# Mutating a minibinder against a *Microbulbifer* NlpC/P60 protein

A tryptophan set among arginine-rich loops marks the binding site examined on this target, an NlpC/P60 family protein from *Microbulbifer*. All structures were computed, and every outcome was judged from those models rather than measured.

Target sequence, possibly a single domain: MNPQRQATLAHARGLVAKGVRWRHRGRTEWAIDCVGMIVLSLRAAGVDIEDEKHYGREPWKDGLRQKMQRRFGNPIAEPLWQPGDIAVFKSPQKTDPSHVGFLGDYPHGGFTLIHAHADQDCREHILDKRWRRLLVEVYSPWVT

Starting binder, a helical design of 88 residues: HRILRILRRDIRIMRRLARSAPRDVAEFLEDIFDDIEWEAEEHGASEESLKDILEEVEDALILGKDRVPFNIRQILRRLRRRLRRELQ

Computed backbone of the complex, before any changes:
């Protein structure tokens, strides 16, 4: 795993360890949302990323998808997934994406999901079948 | 609109007061104040906008608790009360 991927995951896992609370559009280590975790963790790793925090409760309808695609390109196929990549999810009740998180490395195979969620704050857990069913697309901040 | 003028005034006052708070508290408050100002500038005093602004004020009180300076909490509580009246 390259150093930027390691630094990104270390930052995101740091937020989990501190029990950082969820706040819509949050961008601080006191309170953060799903996009905030992505932005702050990538920046902590030295990745230059523009932050647009002025989205509604449906960020994909407010231009967040276009900004991610402009920055990261097209979604990547599962064989190319690596720890530190960004997973995008829908809710069970909606068709549009509404949530993002990092794919984490897992010693026993597969991935974890590292994310900030309204109901659970910052958490890391196995990317199980329930979450995989909600997975829409994955982006890589790194071409390689 | 009158509520927007009150918001801008109160945010200006709270930002000044936050300069003497611990850095992590000040950063937390500035994050919220930026969101309130953006919502007011982009969407004005619509019902949806005022609901979102109210949520931001409540986040500051609920997540900040007594780590937010008392004088700032007093302003936030008054603003919460005004926003609730506007939304009745």

Each candidate was made from, and compared with, the best design up to that point, called the parent. All mutations were in the binder.

## 1. Asp24→Asn and Glu56→Gln

Binder Asp24, in helix 2, hydrogen-bonded to and rested on target Trp30, while Glu56, in helix 3, formed salt bridges with target Arg23 and Arg25. Replacing both acids with amides was predicted to be tolerated, and the parent was retained. Asn24 still touched Trp30, and Gln56 hydrogen-bonded to Arg23. Binder Asp52 picked up a salt bridge with Arg25 and the Leu63 backbone hydrogen-bonded to Trp30, possibly offsetting the losses.

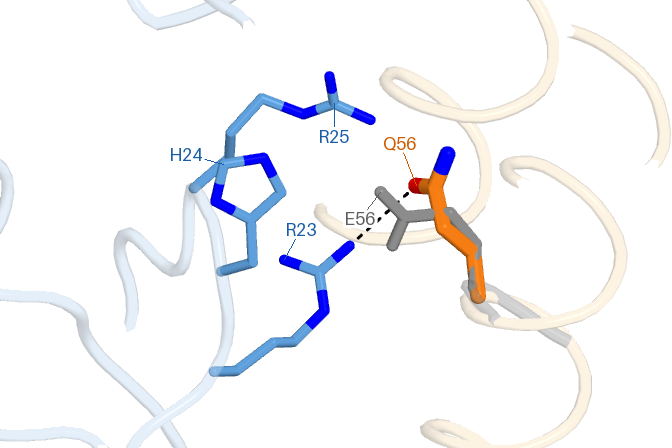
Glu56→Gln near target Arg23, His24 and Arg25, with the old side chain gray, the new one orange and target residues blue. These views use one predicted model apiece and draw its polar contacts as dashes; the description keeps to bonds found in a majority of the models.

## 2. Asp34→Asn and Leu63→Phe

Asp34, in helix 2, only grazed target Lys53 and His54; Leu63, in helix 3, lay against target Arg21 and Arg23. The pair was predicted to be damaging and was discarded. No reliable binding pose emerged. Crowding by the aromatic ring or loss of the acid could have been responsible.

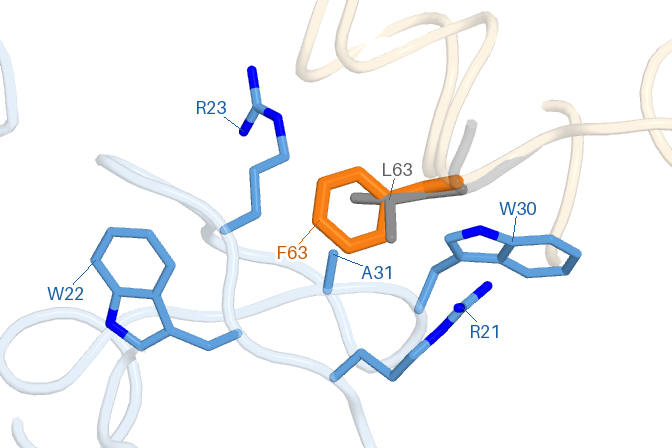
Leu63→Phe beside target Arg21, Arg23 and Trp30.

## 3. Glu56→Val and Asp59→Lys

These mutations replaced the acid bridging target Arg23 and Arg25 and a helix 3 neighbor that leaned on Arg23. They were predicted to be tolerated, leaving the parent in place. Val56 hardly reached Arg23, but Lys59 still lay against it. Binder Trp38 traded its hydrogen bond to target His54 for contact with Arg25, Asp34 paired with target Lys53, and binder Lys65 no longer sat near the like-charged target Arg21. These shifts may have compensated for the missing acids.

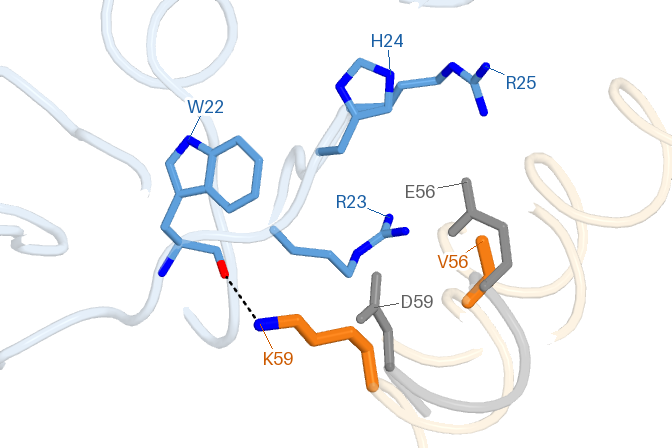
Glu56→Val and Asp59→Lys with target Trp22, Arg23, His24 and Arg25.

## 4. Asp31→Glu and Asp35→Gln

Both helix 2 aspartates formed salt bridges with target Arg23 and Lys53. Asp31 also hydrogen-bonded to the target's Arg27 backbone and nestled against Arg27 and Thr28, while Asp35 touched Arg25. The candidate was set aside because the mutations were predicted to be damaging. The binder could not be placed with confidence, suggesting that this charged cluster was sensitive to length, charge or both.

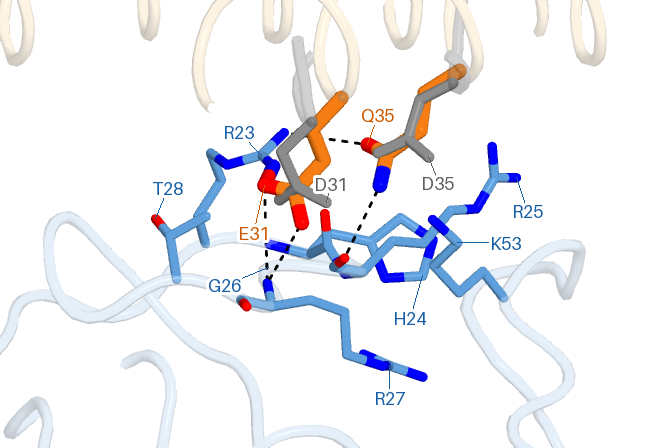
Asp31→Glu and Asp35→Gln facing target Arg23, Arg25, Arg27 and Lys53.

## 5. Glu56→Leu

Here the acid paired with target Arg23 and Arg25 was mutated alone. Leucine was predicted to be damaging and was not kept. The complex had no dependable model. Lost charge seemed an incomplete explanation, since glutamine and valine had been tolerated alongside other mutations; leucine's nonpolar bulk may have suited the arginines poorly.

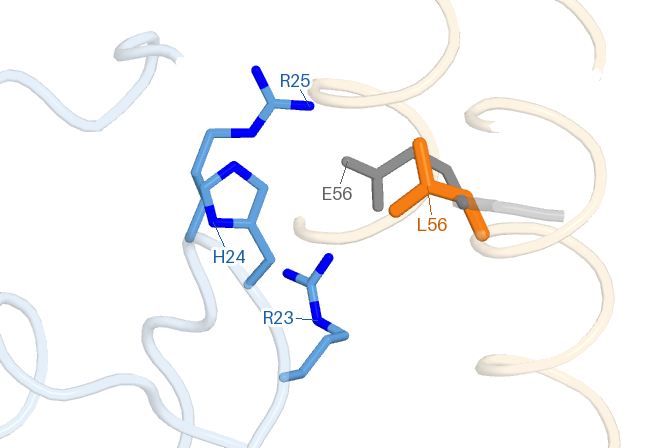
Glu56→Leu near target Arg23, His24 and Arg25.

## 6. Asp52→Glu and Phe70→Ala

Neither Asp52, in helix 3, nor Phe70, in helix 4, contacted the target consistently. Together the mutations were predicted to be advantageous, and this candidate became the parent. Glu52 formed a salt bridge with target Arg57, plausibly because it was longer, whereas Ala70 made no lasting contact. An indirect contribution from the alanine could not be excluded.

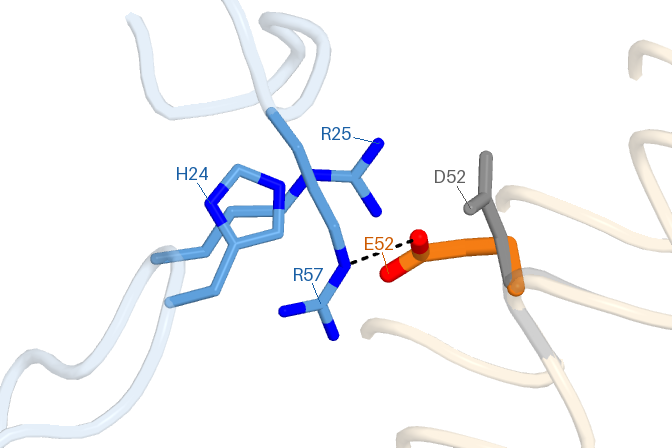
Asp52→Glu with target His24, Arg25 and Arg57.

## 7. Phe28→Tyr and Glu39→Ile

In helix 2, Phe28 sat against target Trp30 and Ala31, and Glu39 paired with target Arg25. This combination was predicted to be severely damaging and was dropped. No credible pose was obtained. A hydroxyl in a nonpolar contact, the removal of a salt bridge, or both may have been the cause.

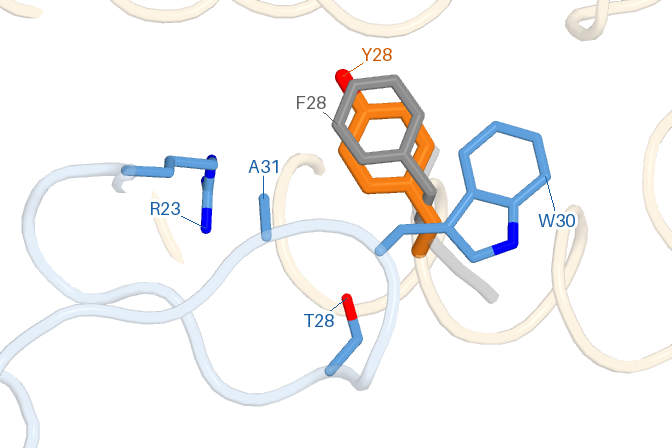
Phe28→Tyr beside target Arg23, Thr28, Trp30 and Ala31.

## 8. Val25→Met and Leu63→Val

Binder Val25, in helix 2, touched target Trp30, and Leu63 lay on target Arg21 and Arg23. The exchange was predicted to be tolerated but did not displace the parent. Both new side chains contacted Trp30, while the salt bridges from binder Glu56 to Arg25 and from Asp59 to Arg23 disappeared. Nonpolar contact may have balanced those losses.

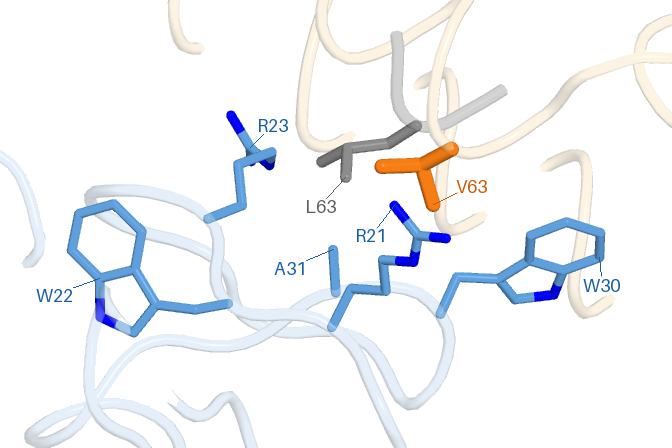
Leu63→Val among target Arg21, Arg23 and Trp30.

## 9. Glu47→Arg

Glu47, in helix 3, had no persistent partner on the target. Reversing its charge was predicted to be tolerated, and the parent stood. Arg47 also stayed clear of the target, which probably explained the neutral result.

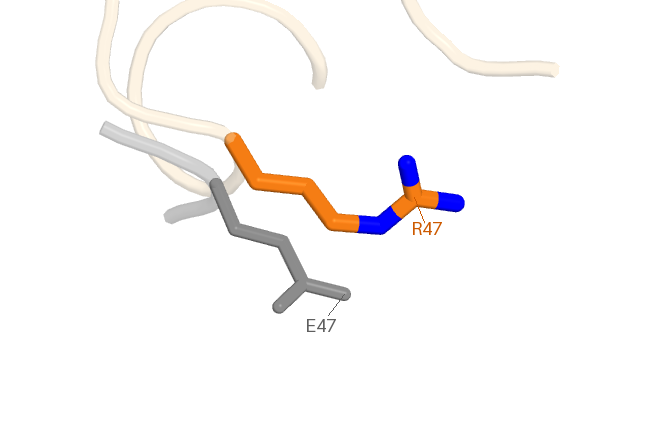
Glu47→Arg, with no target residue near enough to be drawn.

## 10. Asp31→Gln

This mutation replaced the aspartate that linked target Arg23, Lys53 and the Arg27 backbone. It was predicted to be damaging and was rejected. The binding pose became uncertain. Glutamine can hydrogen-bond, but it is longer and uncharged, and either difference could have mattered.

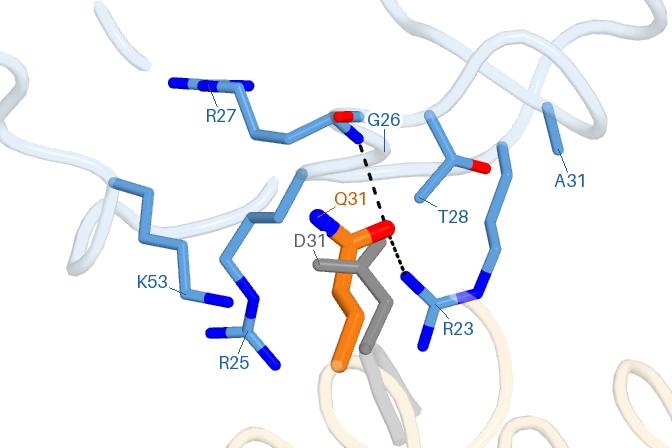
Asp31→Gln near target Arg23, Arg27, Thr28 and Lys53.

## 11. Asp24→Pro and Glu56→Asn

In the parent, Asp24 hydrogen-bonded to target Trp30, and Glu56 bridged target Arg23 and Arg25. The double mutation was predicted to be advantageous and was carried forward. Pro24 rested on Trp30, and Asn56 hydrogen-bonded to Arg23. Proline rings stack well on aromatic side chains and can steady the start of a helix, while a short amide preserves polar contact. Their separate contributions were not resolved.

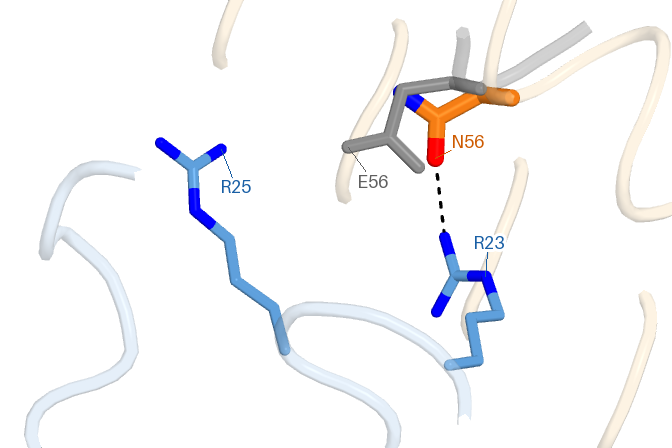
Glu56→Asn with target Arg23 and Arg25.

## 12. Asp31→Glu

The acid held between target Arg23 and Lys53 was lengthened by one carbon. Even this conservative mutation was predicted to be damaging, so aspartate stayed. Glu31 kept the salt bridges and the Arg27 backbone hydrogen bond, and also touched target Gly26. However, binder Phe28 lost contact with target Ala31, and Trp38 lost its hydrogen bond to target His54. The extra length may have nudged helix 2 out of position.

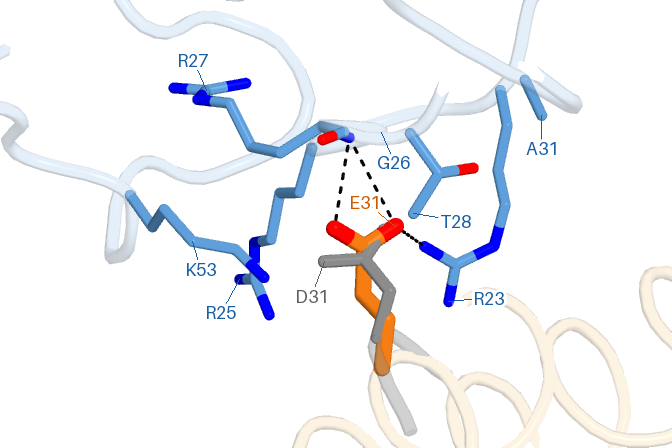
Asp31→Glu beside target Arg23, Gly26, Arg27, Thr28 and Lys53.

## 13. Asp31→Ala and Leu63→Phe

Asp31 engaged target Arg23, Arg27, Thr28 and Lys53, and Leu63 touched Arg21 and Arg23. The mutations were predicted to be highly damaging, and neither was kept. The models gave no trustworthy complex. Alanine cannot make aspartate's polar side-chain contacts, although phenylalanine, also present in candidate 2, may have shared the blame.

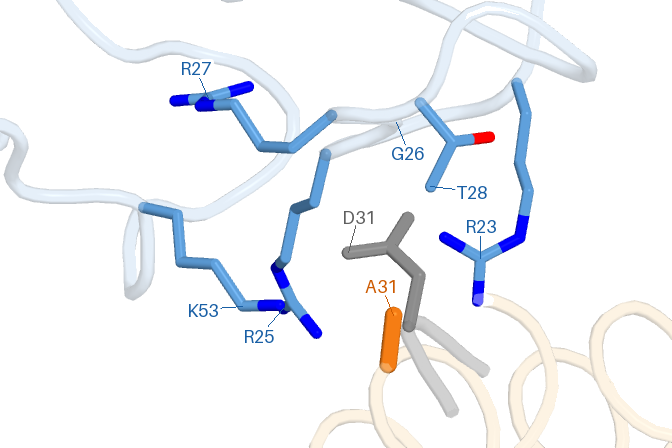
Asp31→Ala facing target Arg23, Arg27, Thr28 and Lys53.

## 14. Trp38→Phe and Leu63→Asp

Trp38, in helix 2, lay against target Arg25 and His54 and hydrogen-bonded to the histidine; Leu63 contacted target Arg21 and Arg23. The parent was kept, as this pair was predicted to be strongly damaging. Phe38 touched only His54, and binder Phe28 left target Ala31. Asp63 gained a salt bridge with Arg21, and new hydrogen bonds linked binder Asp31 to Lys53, through backbone, and Asp35 to His54. These polar gains apparently could not replace the lost packing and indole hydrogen bond.

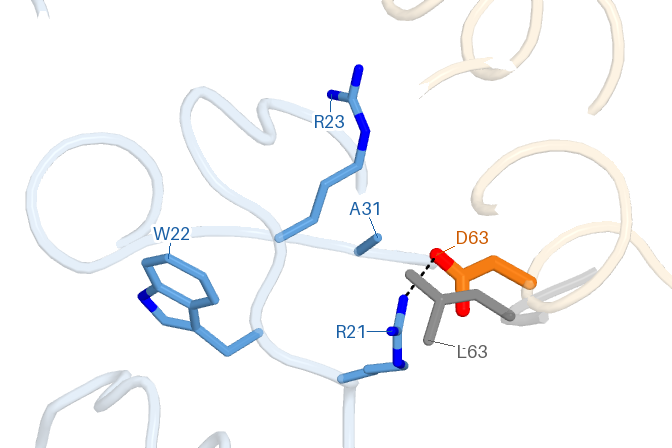
Leu63→Asp with target Arg21, Trp22, Arg23 and Ala31.

## 15. Val25→Ala

Binder Val25 rested on target Trp30. Trimming it to alanine was predicted to be advantageous, making this candidate the parent. Ala25 touched the same residue, so the contacts did not explain the gain. Alanine's greater preference for helices may have helped.

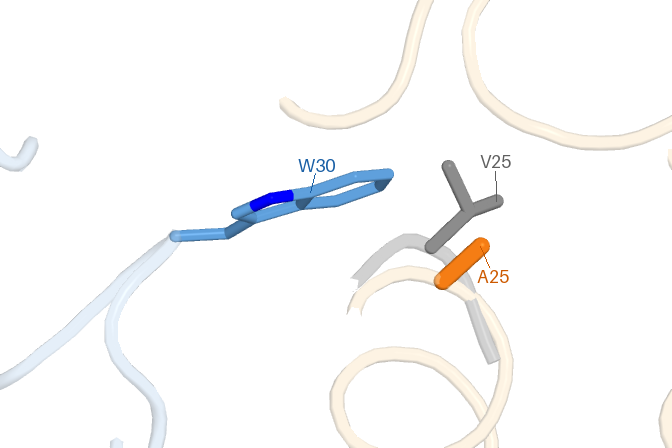
Val25→Ala against target Trp30.

## 16. Pro24→Ala and Trp38→Gln

Pro24 lay on target Trp30, while Trp38 spanned target Arg25 and His54. Removing both rings was predicted to be damaging, and the candidate was abandoned. Ala24 still touched Trp30. Gln38 preserved the His54 hydrogen bond but not the packing, and binder Glu55 lost its salt bridge with target Arg57. As in candidate 14, the broad indole surface may have mattered, though neither candidate isolated it.

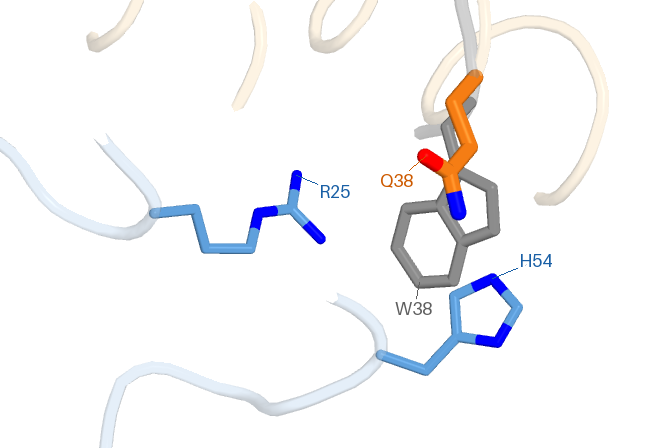
Trp38→Gln near target Arg25 and His54.

## 17. Glu55→Leu and Leu63→Ile

Glu55, in helix 3, paired with target Arg57, and Leu63 lay against target Arg21 and Arg23. These mutations were predicted to be advantageous and were adopted. Leu55 only brushed Arg57, but binder Glu52 now packed along that arginine as well as pairing with it. Ile63 kept leucine's contacts and added target Ala31. A closer fit at either position could have accounted for the gain.

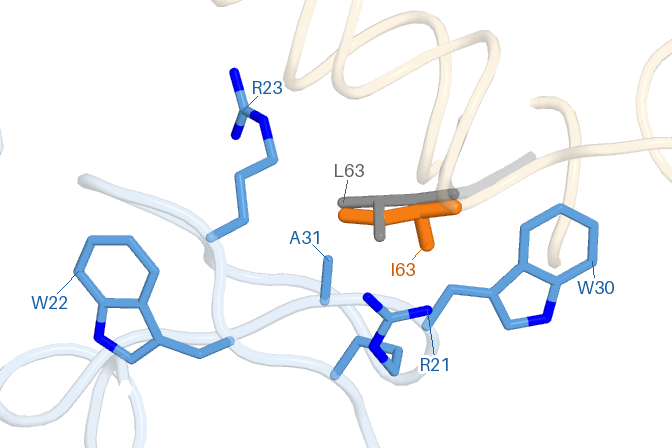
Leu63→Ile among target Arg21, Arg23, Trp30 and Ala31.

## What the predictions favored

Candidate 17 was the best design, with a confidently modelled interface and a large predicted improvement over the start. It carried Asp24→Pro, Val25→Ala, Asp52→Glu, Glu55→Leu, Glu56→Asn, Leu63→Ile and Phe70→Ala.

Final binder: HRILRILRRDIRIMRRLARSAPRPAAEFLEDIFDDIEWEAEEHGASEESLKEILLNVEDALIIGKDRVPANIRQILRRLRRRLRRELQ

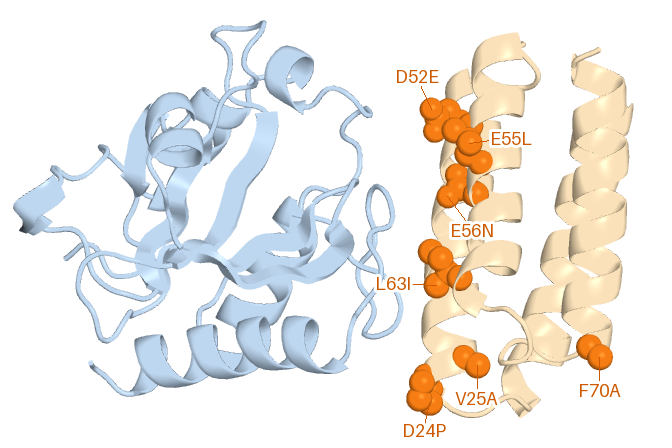
The final complex, with the target pale blue, the binder pale orange and side chains that differ from the start as orange spheres.

The predictions favored an acidic center on helix 2, with binder Asp31 and Asp35 facing target Arg23 and Lys53. Position 31 gave the clearest evidence, since both glutamate and glutamine were unfavorable there on their own. Helix 3 supplied Asp59 and Asn56 for Arg23, and Glu52 for target Arg57. Negative charge appeared dispensable at positions 55 and 56, at least alongside other mutations.

Around this center, the models favored nonpolar contact: binder Pro24, a small Ala25 and Phe28 on target Trp30; Trp38 across target Arg25 and His54; and an aliphatic Ile63 against target Arg21, Arg23 and Ala31.

The predictions argued against replacing binder Asp31 or placing leucine at 56. On weaker evidence from paired mutations, they also disfavored phenylalanine or aspartate at 63, smaller residues at 38, tyrosine at 28, glutamine at 35 and isoleucine at 39. Even on this positively charged site, an added salt bridge did not ensure better predicted binding when packing was lost.